User: The target is a thioredoxin-dependent peroxiredoxin from a Thermoplasmata archaeon.

Target sequence: MVGAGQPAPDFQEKLQDGTSFRLSSLRGKPVVLYFYPKADTPGCTIEAKGFRDHYSEFQKAGVQIVGVSTDDCPDQQAFATKYGLPFPLVADHGKRVANAYGVLRPTGTAKRVTFFIDPDGAIAEVVDVSDAAQHVERARARYL

Starting nanobody, numbered sequentially: EVQLVESGGGLVQAGGSLRLSCVASGISSLSYEMAWYRQPPGNERDWVATIILSSPDYADSVKGRFTVSRDNAKNTLYLQMNSLEPEDTATYYCWDELYKIWGQGTLVTVSS

In silico complex, binder last:
């Protein structure tokens, strides 16, 4: 697993709507890159709703929220539509992003880990806790 | 090579409507952040609209009259322009934020 002080591995993948996203396009802005095991499951839903409910505050602070799971584009889109999620969900179906970050489980799903990435692309902090709500609370404490 | 080609410009009377298209080629999908700009004759390029995922944002001068949208299956960005005014006369450009590229532009002329 990559850690604080390391450059965040760059990637280009599709989002929930099939459009292309590259992490390095967000240079100049702090990024909350959060990994979750599976769209539309209880813990992942708590986490996504928490980021959604505070999304306007993150936007005002210039902080970018990006979610990642190994779900495909249709499942990520269904998740975003069902809960009104306004931020990018990376469809890491090929598991390349989870593997590059060292958060891919043997089950083929991502571990719940959040990376706080500085505007220069370096990882400033890693949140590796099982409690889904804590990932949102830690992001709020750091940036809001 | 990634290219953007705008089309749909032309001459239209004030109060009329036009729909501009921007087709992206050399890529398998549109970038998640796309924009429209316009350059009035003898002036600098002005921002018109941005779309991030399904979330549009507009310059005040076009808000309520213009709508940005896209068809990701066709790699096409659209700008629906309604209630056109002579001040909307410009060359309209598509912008891709991921690749940092401009299209060649399409001329819109609004006559009174």
């Amino acid at each position: 697993m990559v850690g604080a002080g390391q450059p965040a591995p760059d990637f280009q993948e599709k989002l929930q709507d099939g459009t292309s996203f590259r992490l390095s396009s967000l240079r100049g802005k702090p990024v909350v890159l959060y990994f979750y095991p599976k769209a539309d499951t209880p813990g992942c839903t708590i986490e996504a709703k928490g980021f959604r409910d505070h999304y306007s505050e993150f936007q005002k602070a210039g902080v970018q929220i990006v979610g990642v799971s190994t779900d495909d584009c249709p499942d990520q889109q269904a998740f975003a539509t069902k809960y009104g999620l306004p931020f990018p969900l990376v469809a890491d179906h090929g598991k390349r992003v989870a593997n590059a970050y060292g958060v891919l489980r043997p089950t083929g799903t991502a571990k719940r880990v959040t990376f706080f990435i500085d505007p220069d692309g370096a990882i400033a902090e890693v949140v590796d806790v099982s409690d889904a709500a804590q990932h949102v609370e830690r992001a709020r404490a750091r940036y809001l | 090579e990634v290219q953007l080609v705008e089309s749909g410009g032309g001459l239209v009377q004030a109060g009329g409507s036009l729909r501009l298209s921007c087709v992206a080629s050399g890529i398998s999908s549109l970038s998640y952040e796309m924009a429209w700009y316009r350059q009035p004759p003898g002036n600098e390029r002005d921002w018109v609209a941005t779309i991030i995922l399904s979330s549009p944002d507009y310059a005040d001068s076009v808000k309520g009259r213009f709508t940005v949208s896209r068809d990701n299956a066709k790699n096409t960005l659209y700008l629906q322009m309604n209630s056109l005014e002579p001040e909307d006369t410009a060359t309209y450009y598509c912008w891709d934020e991921l690749y940092k590229i401009w299209g060649q532009g399409t001329l819109v002329t609004v006559s009174s």

Expert: All structures and binding outcomes here are computed, not measured.

User: The first trial is L98I, in the binder's CDR3, where Leu98 rests against the target's Arg22. What happens?

Expert: Predicted affinity increases, making this the current lead. Ile98 touches the target's Ser20 and Phe21 as well as Arg22. Branching closer to the backbone probably fits this stretch of strand better.

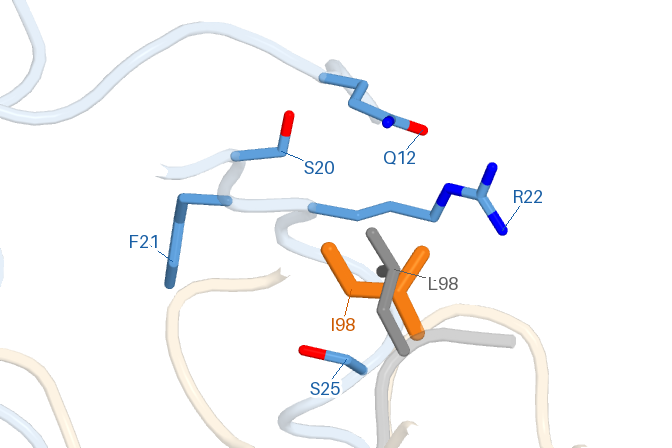
L98I beside the target's Ser20, Phe21 and Arg22, with the old side chain gray, the new one orange and target residues blue. Throughout, dashed lines are the polar contacts of just the one model drawn; the description keeps to bonds found in a majority of the models.

User: Next is S28T/Y32W/S55K. The binder's Ser28 and Ser55 have no lasting target contacts, while Tyr32 lies against the target's Leu15, Ser20 and Phe21, with a backbone hydrogen bond to Ser20.

Expert: This is expected to enhance affinity, and all three substitutions join the current lead. Trp32 keeps those contacts and also reaches the target's Leu26 and Pro88. Thr28 and Lys55 make no stable contact, so the larger ring is the likely contributor, though this trial does not isolate it.

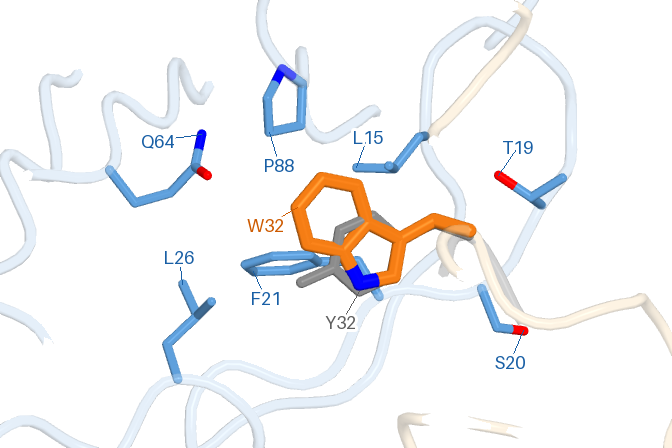
Y32W among the target's Leu15, Phe21, Leu26 and Pro88.

User: What about L30M/S31N/Y99D? The binder's Leu30 forms a backbone hydrogen bond with the target's Ser20, Ser31 grazes Thr19 and Ser20, and Tyr99 hydrogen-bonds to Gln12.

Expert: Predicted affinity decreases. Met30 and Asn31 behave like their predecessors, and Asp99 trades the Gln12 bond for a salt bridge with the target's Arg22. The binder's Ile98 gains Ser25 but loses Ser20 and Phe21, and Trp32 stops packing against Ser20. The salt bridge may not repay that loosening.

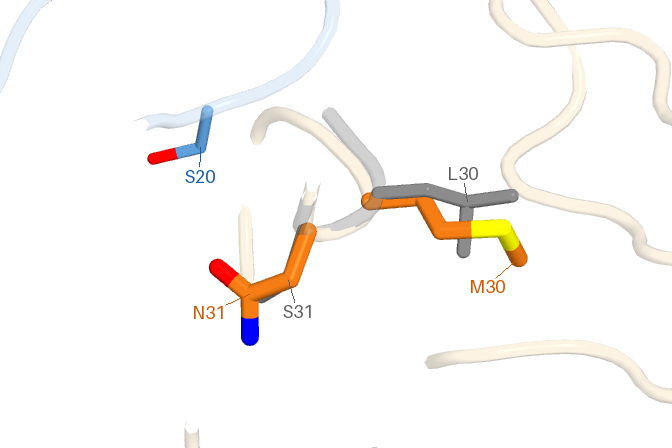
L30M and S31N near the target's Ser20.

User: In S29G/L53V/Y99N, the binder's Ser29 starts out hydrogen-bonded to the target's Ser20, Leu53 touches Leu15 and Pro88, and Tyr99 bonds to Gln12. How does it fare?

Expert: Predicted affinity falls sharply, and no reliable binding arrangement emerges. Removing a hydroxyl and shortening two contacting side chains could each hurt, but their effects cannot be separated.

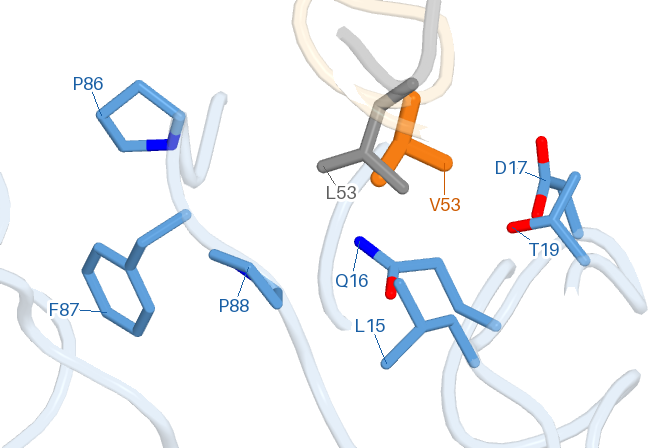
L53V near the target's Leu15, Phe87 and Pro88.

User: And W32Y/L53Q/I98D? The binder's Trp32 and Leu53 both touch the target's Leu15 and Pro88, while Ile98 lies along Ser20 to Arg22 and bonds to Arg22 through its backbone.

Expert: The combination is expected to reduce affinity greatly, and the binder's placement becomes uncertain. Three hydrophobic contacts become smaller or more polar at once, which plausibly undermines the packing.

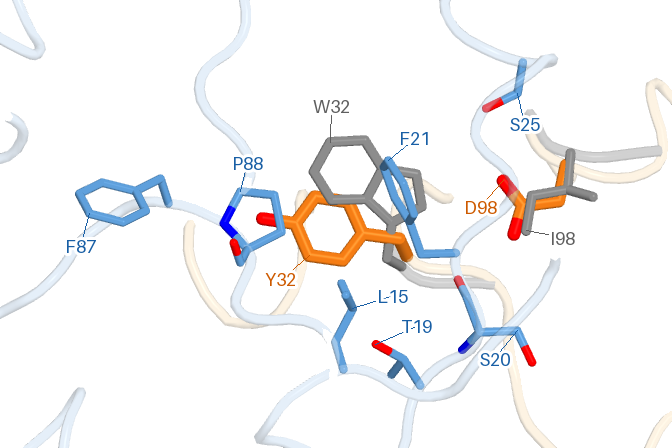
W32Y and I98D overlaid on the earlier design's pose, near the target's Leu15, Ser20 and Phe21.

User: What does S29R do? The binder's Ser29 hydrogen-bonds to the target's Ser20.

Expert: It brings a large decrease in predicted affinity, with no dependable model of the complex. Arginine may be too long to reproduce serine's close hydrogen bond.

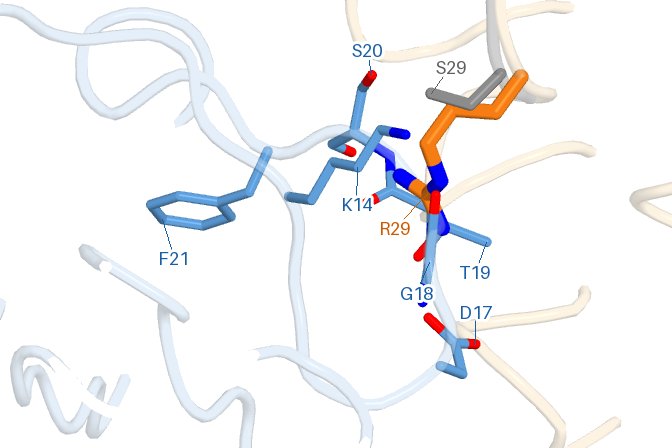
S29R overlaid on the earlier design's pose, near the target's Gly18, Thr19 and Ser20.

User: Then S31L, where the binder's Ser31 only brushes the target's Thr19 and Ser20?

Expert: Predicted affinity drops steeply, and the binder finds no clear position. Such light contacts do not explain the loss. Leucine might disturb the shape of CDR1, whose neighboring residues pair with the target's backbone.

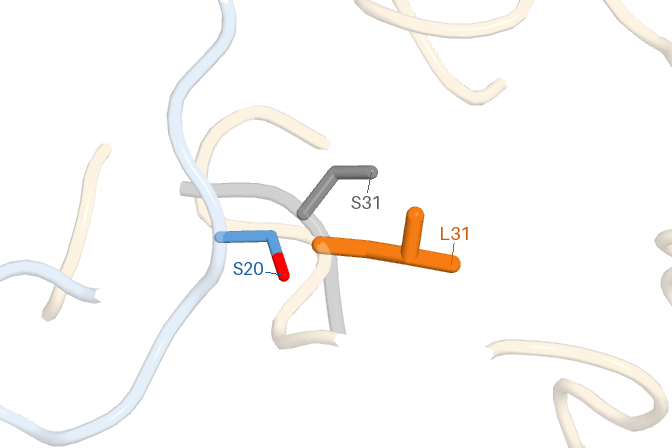
S31L overlaid on the earlier design's pose, beside the target's Ser20.

User: What about W32Y alone? The binder's Trp32 contacts the target's Leu15, Ser20, Phe21, Leu26 and Pro88.

Expert: Restoring tyrosine is expected to reduce affinity. Tyr32 keeps the backbone bond and the first three contacts, but loses Leu26 and Pro88. This isolates a benefit of tryptophan, probably its broader coverage of the hydrophobic patch.

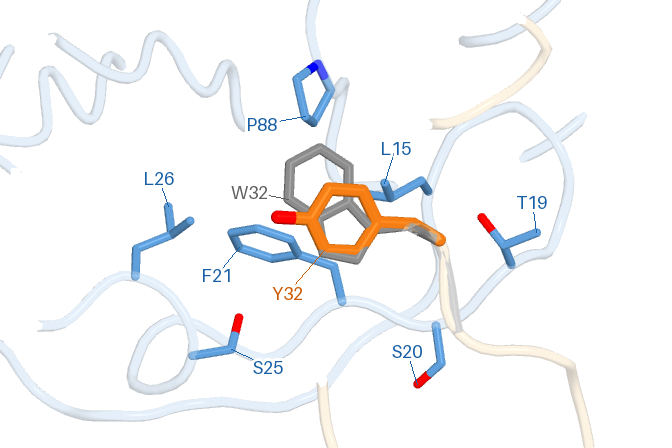
W32Y among the target's Leu15, Phe21, Leu26 and Pro88.

User: And I98D alone, replacing the binder's isoleucine along the target's Ser20, Phe21 and Arg22?

Expert: Predicted affinity decreases greatly, leaving no trustworthy pose. Although Arg22 offers an opposite charge, this position seems to need nonpolar packing, and burying a carboxylate is costly.

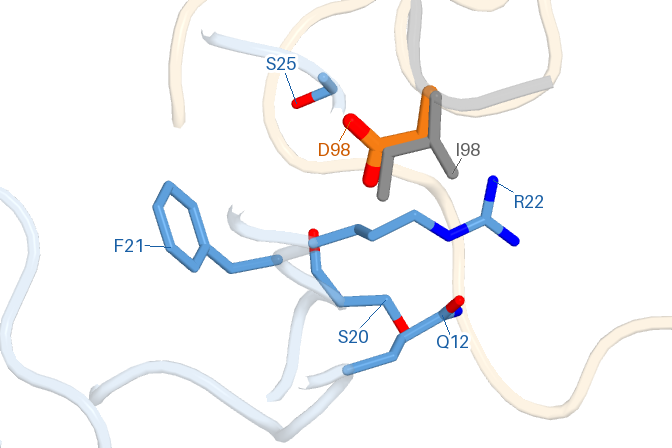
I98D overlaid on the earlier design's pose, near the target's Ser20, Phe21 and Arg22.

User: Next is E97Q. The binder's Glu97 makes only glancing contact with the target's Ser25.

Expert: Predicted affinity increases, and Gln97 joins the current lead. It hydrogen-bonds to both the side chain and backbone of the target's Ser25, and the binder's Lys100 gains a bond to that backbone too. Unlike a carboxylate, an amide can donate hydrogen bonds, which probably suits this helical site.

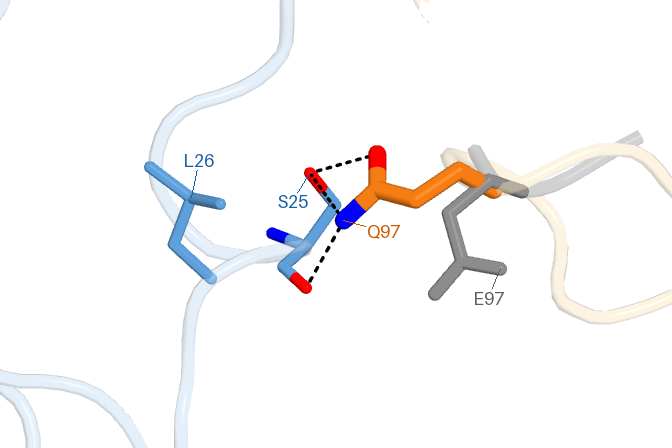
E97Q beside the target's Ser25 and Leu26.

User: How about L30K/S31Y/L53E? The binder's Leu30 pairs with the backbone of the target's Ser20, Ser31 skims Thr19 and Ser20, and Leu53 now rests on Leu15 and Gln16.

Expert: A large reduction in affinity is expected, and no convincing complex forms in the model. A charge beside the target's Leu15 or extra bulk in CDR1 could be responsible, but neither is tested alone here.

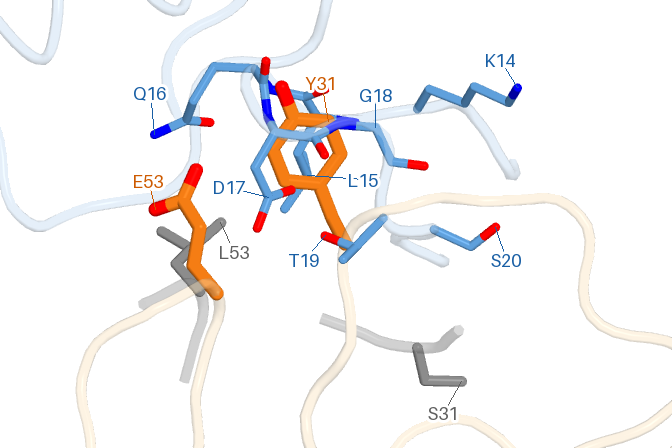
L53E and S31Y overlaid on the earlier design's pose, near the target's Leu15, Gln16, Thr19 and Ser20.

User: What of Y99Q? The binder's Tyr99 hydrogen-bonds to the target's Gln12 and now also leans on Arg22.

Expert: Predicted affinity decreases markedly. Gln99 loses the Gln12 bond and scarcely reaches Arg22. The binder's Ser29 and Gln97 also lose their bonds to Ser20 and Ser25, suggesting that the aromatic ring steadies the wider interface.

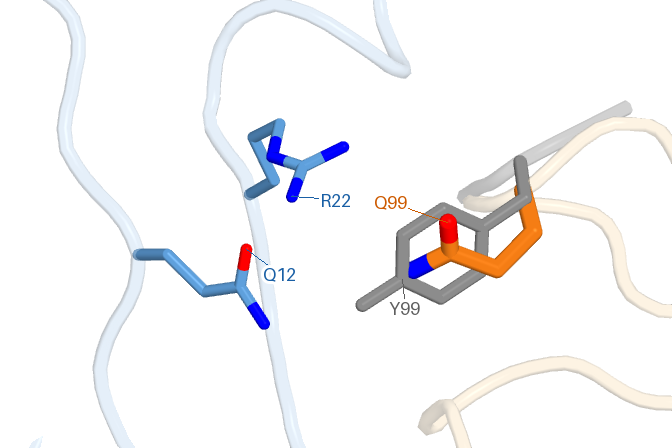
Y99Q near the target's Gln12 and Arg22.

User: Now Q97D, where the binder's Gln97 makes two hydrogen bonds to the target's Ser25?

Expert: This substitution is expected to reduce affinity. Asp97 only grazes Ser25, and the binder's Lys100 loses its bond there, although Trp32 regains a Leu26 contact that the current lead lacks. Aspartate is shorter and, like the original glutamate, has no side-chain donor, which likely accounts for the loss.

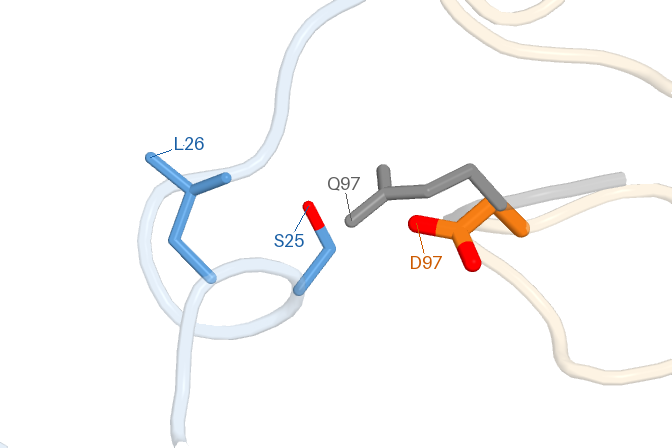
Q97D beside the target's Ser25 and Leu26.

User: And S31Q/W32V/L53R? The binder's Ser31 lightly touches the target's Thr19 and Ser20, Trp32 covers Leu15, Ser20, Phe21 and Pro88, and Leu53 meets Leu15 and Gln16.

Expert: Predicted affinity plunges, and the binding geometry is unresolved. Losing the large ring fits the earlier preference for tryptophan, but the other two substitutions may also contribute.

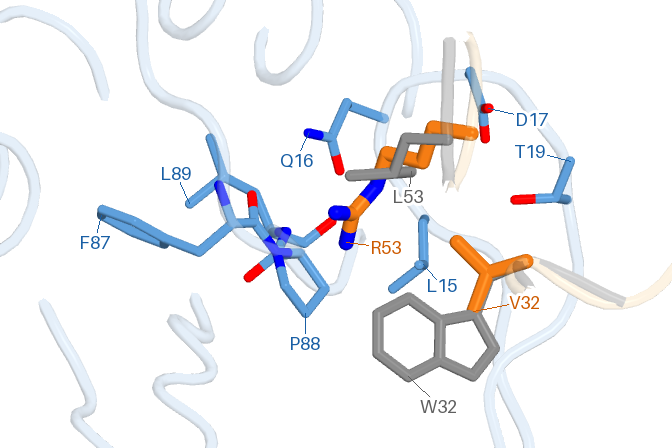
W32V and L53R overlaid on the earlier design's pose, near the target's Leu15, Gln16 and Pro88.

User: What does Q97Y do to the binder's Gln97, with its two bonds to the target's Ser25?

Expert: It is expected to reduce affinity greatly. Tyr97 hardly touches Ser25, and the bond from the binder's Lys100 disappears. The rigid ring probably cannot place its hydroxyl where the amide sat.

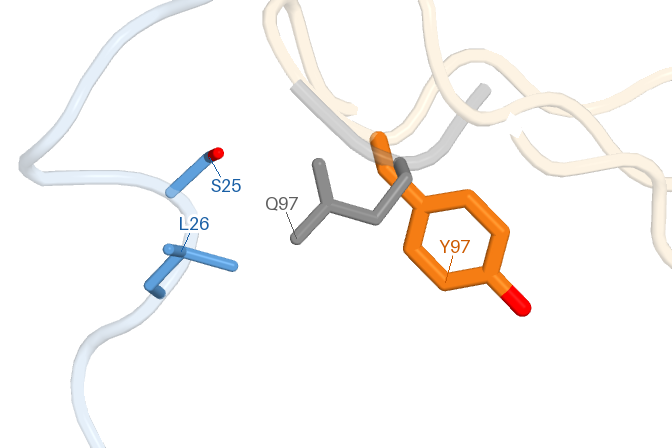
Q97Y beside the target's Ser25 and Leu26.

User: Which design is best overall?

Expert: It is the one carrying S28T/Y32W/S55K/E97Q/L98I, with a confidently modelled interface and much higher predicted affinity than the start.

Final sequence: EVQLVESGGGLVQAGGSLRLSCVASGITSLSWEMAWYRQPPGNERDWVATIILSKPDYADSVKGRFTVSRDNAKNTLYLQMNSLEPEDTATYYCWDQIYKIWGQGTLVTVSS

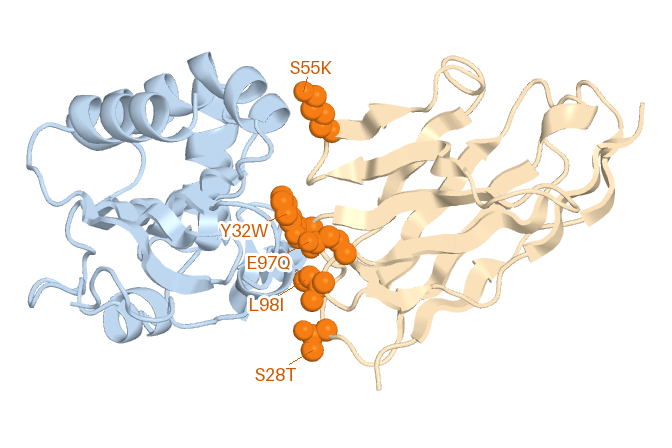
The final complex, with the target pale blue, the binder pale orange and side chains that differ from the start as orange spheres.

User: What does this target want from a binder?

Expert: The predictions favor a binder that follows the target's strand around Ser20 to Arg22. Binder residues 30 and 32 pair with the Ser20 backbone, Ser29 adds a hydrogen bond, and framework Asn72 bonds to the backbone of Asp17.

Hydrophobic packing is favored from binder Trp32 over the target's Leu15, Phe21 and Pro88, and from Ile98 along the strand. Leu53 also covers Leu15, though it is only ever changed in combination. In CDR3, the predictions favor an amide at 97, joining Lys100 at the target's Ser25, and tyrosine at 99 to span Gln12 and Arg22.

They disfavor arginine at binder position 29, leucine at 31, a smaller ring at 32, acids or tyrosine at 97, aspartate at 98, and giving up the ring at 99.